# Mutating a minibinder against a bacterial DUF2442 domain-containing protein

Target, a DUF2442 domain-containing protein or one domain of it: MNPCVKTVQVTDDYSLILQFTDGSRGVYDCKPLLDFGVFKELRDKPYFKRAAVEHGTVVWPHEQDICPDTLYLDSVKLENAT

Starting binder, a helical design of 75 residues: SEERRRRLYKAAHTRDPEILRELIKDFSREELEALLEYMERRYRRLIEHYGEEDDDFFEEYERRIEVVREMIRQR

Backbone model:
Amino acid sequence: MNPCVKTVQVTDDYSLILQFTDGSRGVYDCKPLLDFGVFKELRDKPYFKRAAVEHGTVVWPHEQDICPDTLYLDSVKLENAT
Amino acid sequence: SEERRRRLYKAAHTRDPEILRELIKDFSREELEALLEYMERRYRRLIEHYGEEDDDFFEEYERRIEVVREMIRQR
């Protein structure tokens, strides 16, 4: 089972900097989502910055979410934090 | 329990139907019904907020709901 998200930080270029529960870190590019349904609202940068972690998932206030498996598998991995 | 809540939340937020089926294959009928209720409430909030009728996001979400409904019918 893939790890869940522990923390999230946003960037100015629509990326998420993630720490996972196994200690690994990754960067997930949200730009491909910005043309997809409810994720179009993420184009508004103040709104994008409201990303938060709930129960290991990244969510936004109006119900956008990205599941932890997608975030783990599709992020560009960074060296592990120790 | 927190572990049960995390499993429920992970399933509710899983887009891939194959992964979703695997996550919920050993859920009880009660857990599947709770998952479905959560997903249906969330779907209604999304429709109410965005008003999208004919959108790939909502079609994808409906397919996820149907995976859970089908699993309940097998119980």
């Amino acid at each position: 089972m893939n790890p869940c998200v522990k923390t999230v930080q946003v960037t100015d270029d629509y990326s998420l900097i993630l720490q996972f529960t196994d200690g690994s870190r990754g960067v997930y590019d949200c730009k491909p989502l910005l043309d997809f349904g409810v994720f179009k609202e993420l184009r508004d940068k103040p709104y994008f910055k409201r990303a938060a972690v709930e129960h290991g998932t990244v969510v936004w206030p109006h119900e956008q979410d990205i599941c932890p498996d997608t975030l783990y598998l599709d992020s560009v991995k960074l060296e592990n934090a120790t | 329990s927190e572990e049960r809540r995390r499993r429920l939340y992970k399933a509710a937020h899983t887009r891939d139907p194959e992964i979703l089926r695997e996550l919920i294959k050993d859920f009880s009928r009660e857990e599947l019904e709770a998952l479905l209720e959560y997903m249906e409430r969330r779907y209604r909030r999304l429709i109410e907020h965005y008003g999208e009728e004919d959108d790939d996001f909502f079609e994808e979400y409906e397919r996820r709901i149907e995976v859970v409904r089908e699993m309940i019918r097998q119980r």

Much of the target site is loop, including the acidic Glu63 and Asp65. Nearby lie Asp69 and a hydrophobic patch of Phe36, Val38 and Phe39. The binder's first helix meets target His55, Thr57, Asp65 and Asp69, its third runs along His62 to Asp65, and its fourth covers the patch.

All structures and binding outcomes here are computed, and none is measured. Mutations are always in the binder, and each mutant is built on and compared with the baseline, the best design so far.

## p.Lys10Glu, p.His13Asn, p.Arg15Asn and p.Arg42His

Together, these mutations weaken predicted binding. In the starting binder, Lys10 forms a salt bridge with target Asp69, His13 hydrogen-bonds to Asp65, Arg15 rests on Phe36, and Arg42 pairs with Glu63 and Asp65. The mutant cannot be placed reliably. Removing positive charge and adding an acid plausibly suits this acidic surface poorly, but no mutation can be singled out.

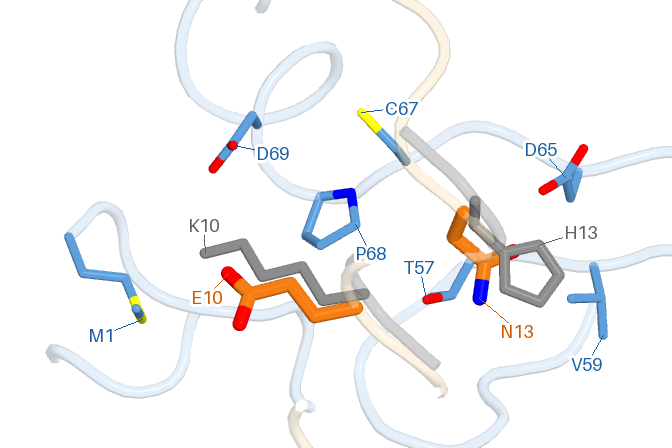
p.His13Asn and p.Lys10Glu overlaid on the earlier pose near target Asp65 and Asp69, with old side chains gray, new ones orange and target residues blue. Only one of the repeated predictions is pictured each time, with dashes for its possible hydrogen bonds; some don't hold up in repeat predictions, and the text doesn't count them.

## p.Arg15His

With p.Arg15His, predicted binding is much stronger. In the loop after the binder's first helix, arginine lies against target Phe36, whereas histidine contacts Phe39 and Asp65 and hydrogen-bonds to the latter. The compact ring seems better placed to offer that carboxylate a donor. This mutant becomes the baseline.

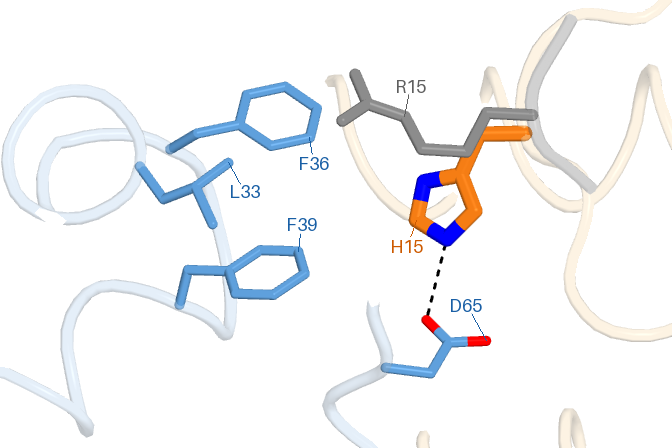
p.Arg15His beside target Phe36, Phe39 and Asp65.

## p.His13Asn

The mutation p.His13Asn is expected to reduce affinity sharply. From the binder's first helix, His13 presses against target Thr57 and Asp65 and hydrogen-bonds to Asp65; with asparagine, no dependable complex emerges. An amide can also donate hydrogen bonds, so the ring's reach or shape probably matters.

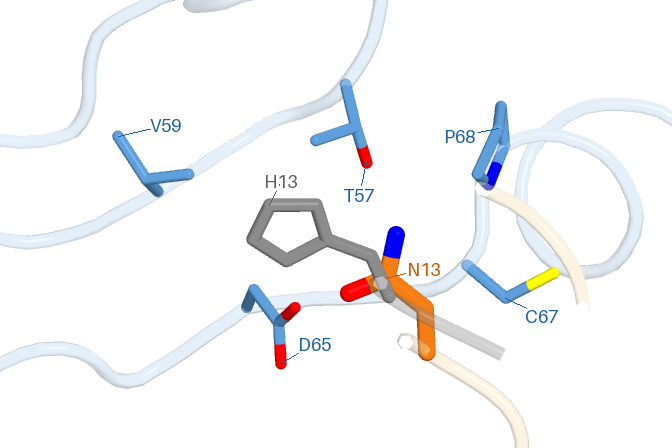
p.His13Asn with target Thr57, Asp65 and Pro68.

## p.Arg42Lys

Predicted binding is weaker with p.Arg42Lys, in the third helix. Lysine retains the hydrogen bond to the target's Glu63 backbone and the salt bridge to Asp65, but touches Glu63 without the former salt bridge. Arginine's broad guanidinium group appears better able to span both acids.

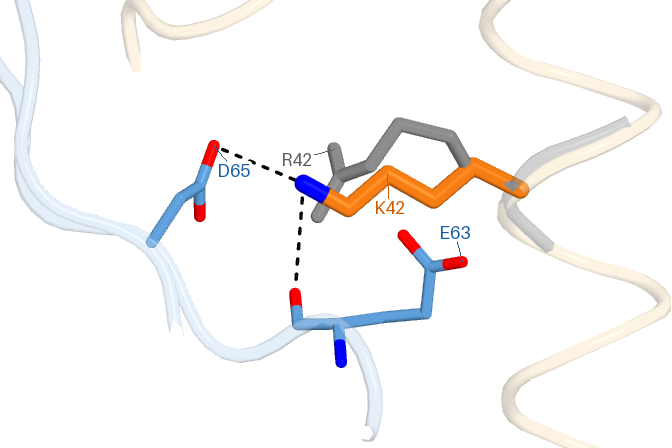
p.Arg42Lys with target Glu63 and Asp65.

## p.Glu60Ile

In the fourth helix, p.Glu60Ile is expected to enhance affinity. Glutamate sits against target Phe36, which isoleucine only grazes, so direct packing does not explain the gain. Elsewhere, binder His15 adds a hydrogen bond to the target's Asp65 backbone, and Arg42 settles against Glu63 and Asp65. Shedding negative charge near an acidic target may also help. Ile60 joins the baseline.

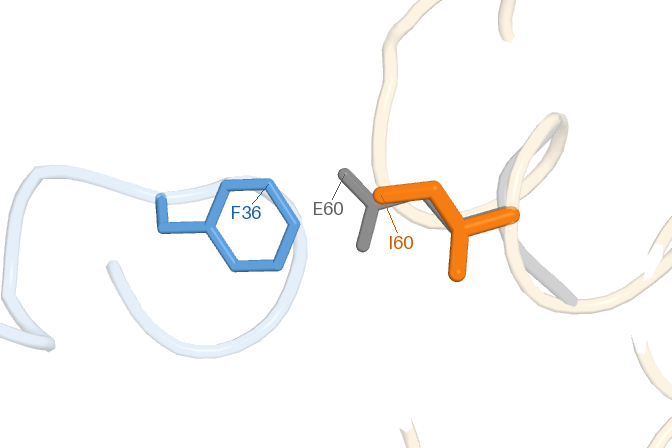
p.Glu60Ile next to target Phe36.

## p.Glu3Met, p.His13Gln, p.His49Leu and p.Ile60Tyr

This combination has much weaker predicted binding, and its placement is uncertain. In the baseline, Glu3 and Ile60 merely brush target Met1 and Phe36, while His13 and His49 hydrogen-bond to target Asp65 and His62. Replacing the histidines is therefore the likelier cause, although the effects are not separated.

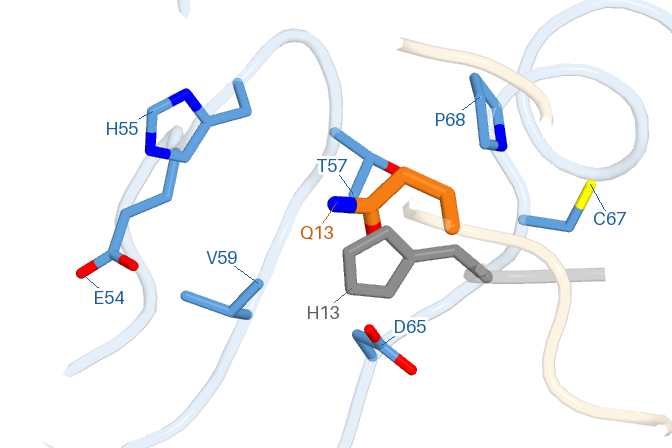
p.His13Gln among target His55, Thr57 and Asp65.

## p.His13Leu

A large drop in affinity is predicted for p.His13Leu, with no trustworthy bound arrangement. Leucine roughly matches histidine in bulk but cannot supply its hydrogen bond to target Asp65, suggesting that filling the space is insufficient.

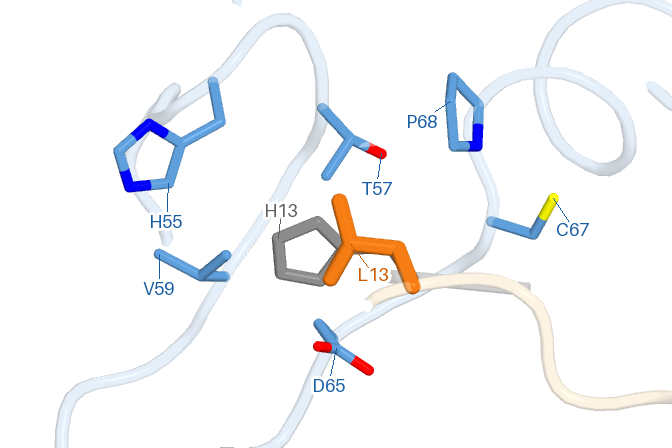
p.His13Leu near target Thr57, Val59 and Asp65.

## p.Glu31Ile, p.Arg45Lys, p.Tyr50Phe and p.Phe57Ile

These mutations are expected to reduce affinity. Binder position 31 has no lasting target contact in either form, and Lys45 preserves the salt bridge to target Glu63. Phe50 stays packed but lacks tyrosine's hydrogen bonds to target Glu41 and Gln64. Ile57 reaches only Val38, where phenylalanine also covers Phe36 and Phe39, and binder Asp56 leaves Phe36. Poorer coverage of the target's hydrophobic patch may outweigh contacts gained elsewhere.

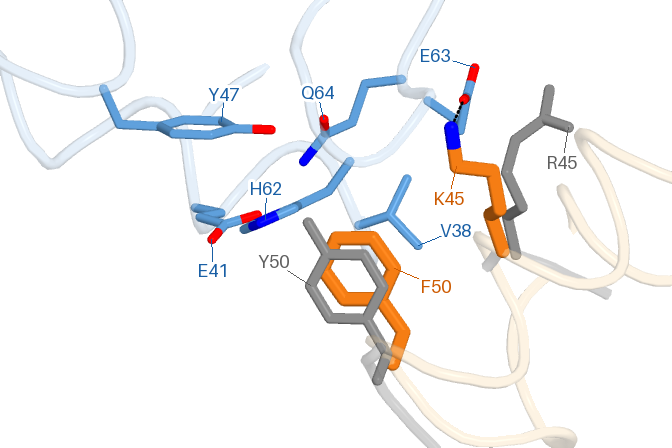
p.Tyr50Phe and p.Arg45Lys with target Val38, Glu41, Glu63 and Gln64.

## p.Lys10Arg, p.Arg42Met, p.Tyr50Phe and p.Phe57Tyr

Predicted binding is far weaker for this set, which finds no reliable position on the target. The changes affect binder Lys10 at target Asp69, Arg42 at Glu63 and Asp65, and the aromatic residues against Val38. Neutral methionine cannot reproduce arginine's salt bridges, making it a reasonable but unproven suspect.

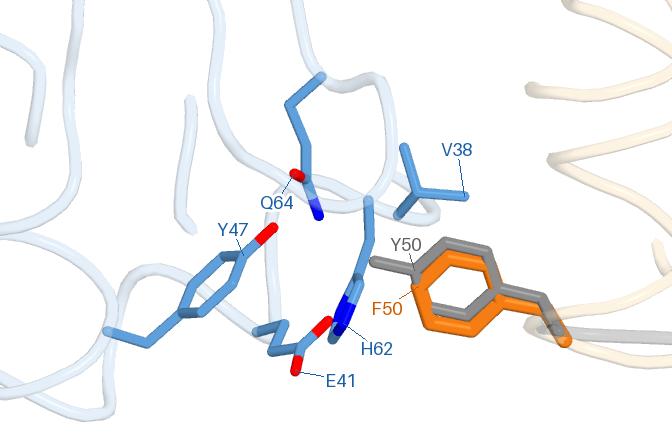
p.Tyr50Phe overlaid on the earlier pose near target Val38, Glu41, His62 and Gln64.

## p.Ala12Leu and p.Phe57Arg

Pairing p.Ala12Leu with p.Phe57Arg greatly reduces expected affinity and leaves the bound geometry unresolved. Binder Ala12 just reaches target Asp65, so leucine might crowd that spot. Arginine, meanwhile, puts a charge where binder Phe57 covers the hydrophobic patch. Either could be responsible.

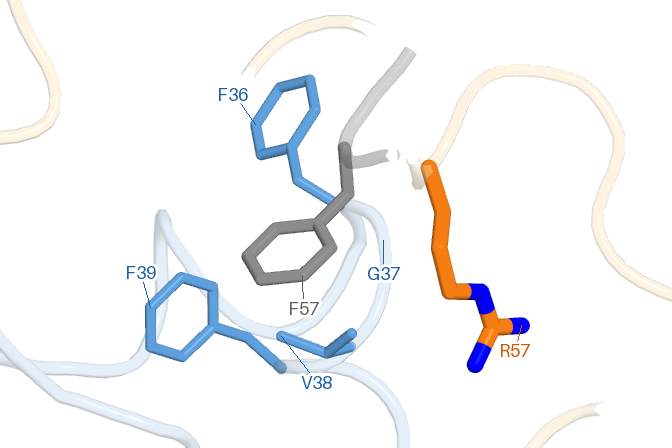
p.Phe57Arg facing target Phe36, Val38 and Phe39.

## p.Arg42His and p.Tyr50Arg

With p.Arg42His and p.Tyr50Arg, predicted binding is much weaker, and no convincing complex forms. Histidine is shorter than arginine and mostly neutral, so it probably cannot bridge target Glu63 and Asp65. Binder position 50 also loses the ring that lies on target Val38 and His62.

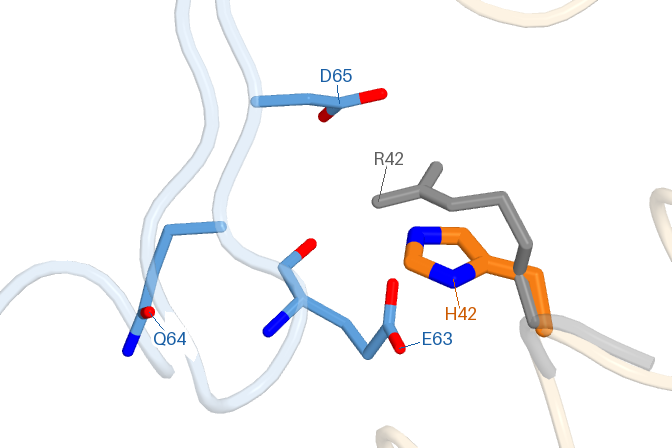
p.Arg42His overlaid on the earlier pose beside target Glu63, Gln64 and Asp65.

## p.Arg45His

On its own, p.Arg45His is expected to reduce affinity greatly. This third-helix arginine lies along target Glu63 and forms a salt bridge with it, while the histidine mutant has no well-defined placement. Glu63 seems to need a long, positively charged partner here.

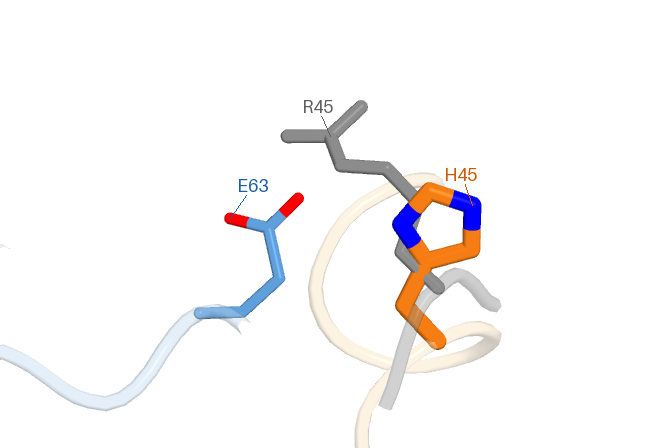
p.Arg45His opposite target Glu63.

## p.Lys10Tyr and p.Tyr50Phe

Predicted binding is stronger with p.Lys10Tyr and p.Tyr50Phe. Binder Lys10 touches target Met1 and forms a salt bridge with Asp69. Tyrosine instead hydrogen-bonds to Asp69 and the Asn2 backbone, and spreads across Met1, Asn2, Cys4, Pro68 and Asp69. Binder Phe50 exchanges hydrogen bonds to target Glu41 and Gln64 for packing. Binder His15 gains contact with target Ile66 and Cys67 but loses its bond to the Asp65 backbone.

The broader footprint of Tyr10 may repay the lost charge, though neither mutation is tested alone. Both enter the baseline.

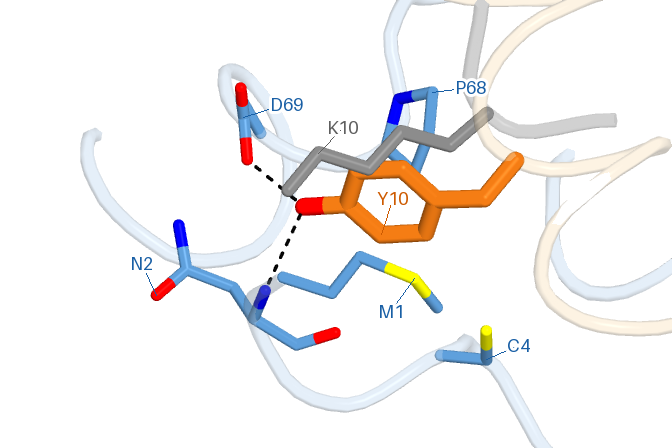
p.Lys10Tyr among target Met1, Asn2, Cys4, Pro68 and Asp69.

## p.His13Leu alongside Tyr10 and Phe50

On this baseline, p.His13Leu again makes predicted binding much weaker. Here the complex can be interpreted: leucine nestles against target His55, Thr57, Asp65 and Pro68, but the hydrogen bond to Asp65 is gone, and binder Tyr38 loses His55. Extra nonpolar contact apparently cannot compensate for depriving a carboxylate of its partner.

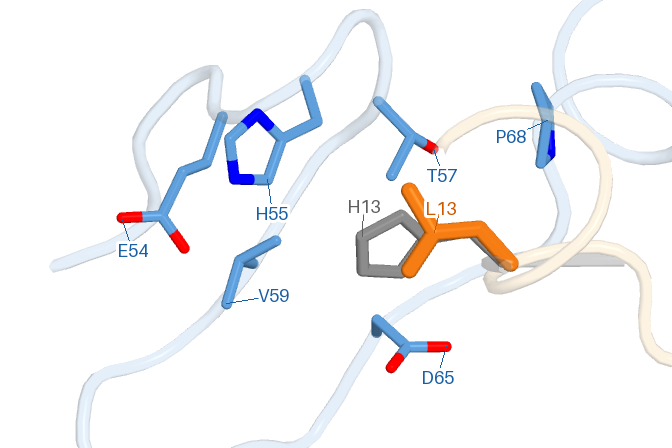
p.His13Leu with target His55, Thr57, Asp65 and Pro68.

## p.His15Arg, p.Tyr38Arg, p.Leu46Met and p.Phe57Ile

Expected affinity falls steeply with these mutations, and the binder's position becomes uncertain. In the baseline, His15 hydrogen-bonds to target Asp65, while Tyr38, Leu46 and Phe57 lean on His55, Glu63 and the hydrophobic patch, respectively. Undoing the favorable change at binder position 15 probably contributes, but the others may too.

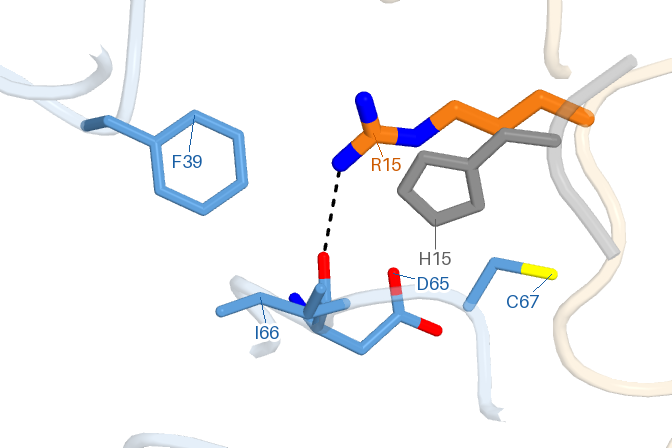
p.His15Arg near target Phe39, Asp65, Ile66 and Cys67.

## p.Tyr9Phe, p.Tyr10Lys, p.His15Arg and p.Glu52Val

This mutant is predicted to bind far more weakly. Binder Phe9 keeps target His55 and adds Glu54, and loop position 52 makes no steady contact either way. Binder Lys10 recovers the salt bridge to Asp69 but covers less of the target, while Arg15 only skims Phe39 and Asp65, without histidine's hydrogen bond. Binder Arg7 and Tyr38 also lose contacts. The reversions at positions 10 and 15 offer the likeliest explanation.

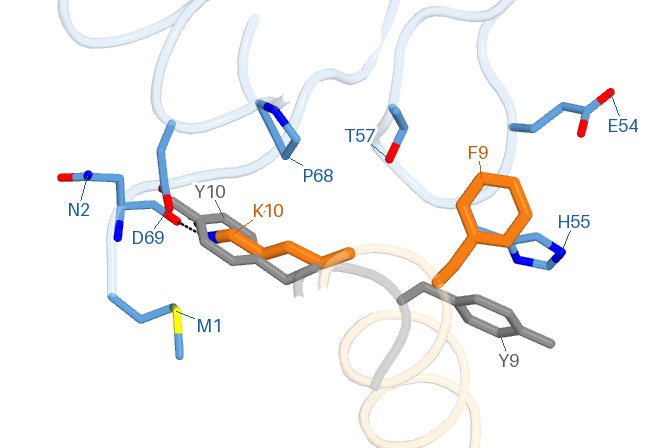
p.Tyr10Lys and p.Tyr9Phe with target Met1, Asn2, His55 and Asp69.

## p.Ile19Val, p.Glu22Arg, p.Phe57Tyr and p.Tyr61Phe

Jointly, these mutations are expected to enhance affinity. Binder position 19 still scarcely reaches target Asp69, and positions 22 and 61 have no persistent target contact before or after. Binder Tyr57 gives up target Phe36, keeps Val38 and Phe39, and adds hydrogen bonds to the Asp65 side chain and the backbones of Glu63 and Asp65. Its hydroxyl is a plausible source of the gain, but it is not isolated, and the same mutation appears in the earlier, much less favorable mutant containing Met42. The whole set is kept.

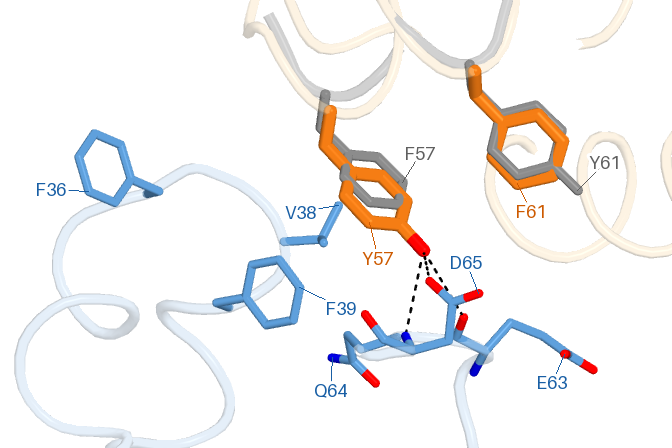
p.Phe57Tyr and p.Tyr61Phe near target Val38, Phe39, Glu63 and Asp65.

## The resulting design and what the target favors

The last mutant is the best overall, with much stronger predicted binding than the starting design. It carries p.Lys10Tyr, p.Arg15His, p.Ile19Val, p.Glu22Arg, p.Tyr50Phe, p.Phe57Tyr, p.Glu60Ile and p.Tyr61Phe.

Final binder: SEERRRRLYYAAHTHDPEVLRRLIKDFSREELEALLEYMERRYRRLIEHFGEEDDDYFEIFERRIEVVREMIRQR

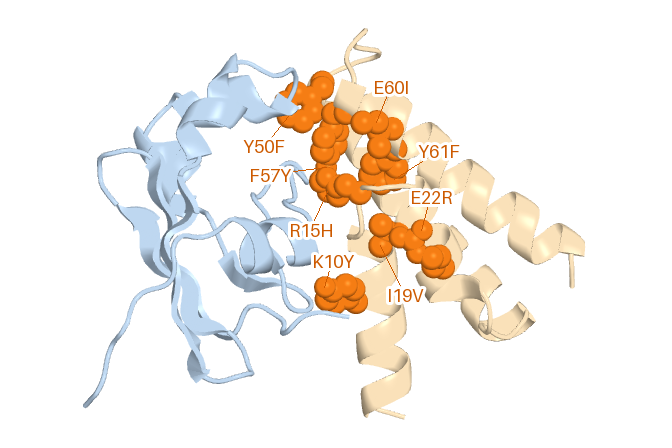
The final complex, with the target pale blue, the binder pale orange and side chains that differ from the start as orange spheres.

The predictions favor a binder that surrounds target Glu63 and Asp65 with well-placed donors and positive charges. Single mutations support histidine at binder positions 13 and 15, arginine at 42 and 45, and isoleucine over glutamate at 60.

With less certainty, because the evidence comes from combinations, they favor aromatic rings around this polar center. Binder Tyr10 joins the target's N terminus to Asp69, Phe50 covers Val38 and His62, and Tyr57 rests on the hydrophobic patch while bonding to the acidic loop.

The predictions argue against asparagine or leucine at binder position 13, arginine at 15, lysine at 42 and histidine at 45, and probably against losing the ring at 57. At this site, matching a residue's charge or size seems insufficient unless its polar groups also reach their partners.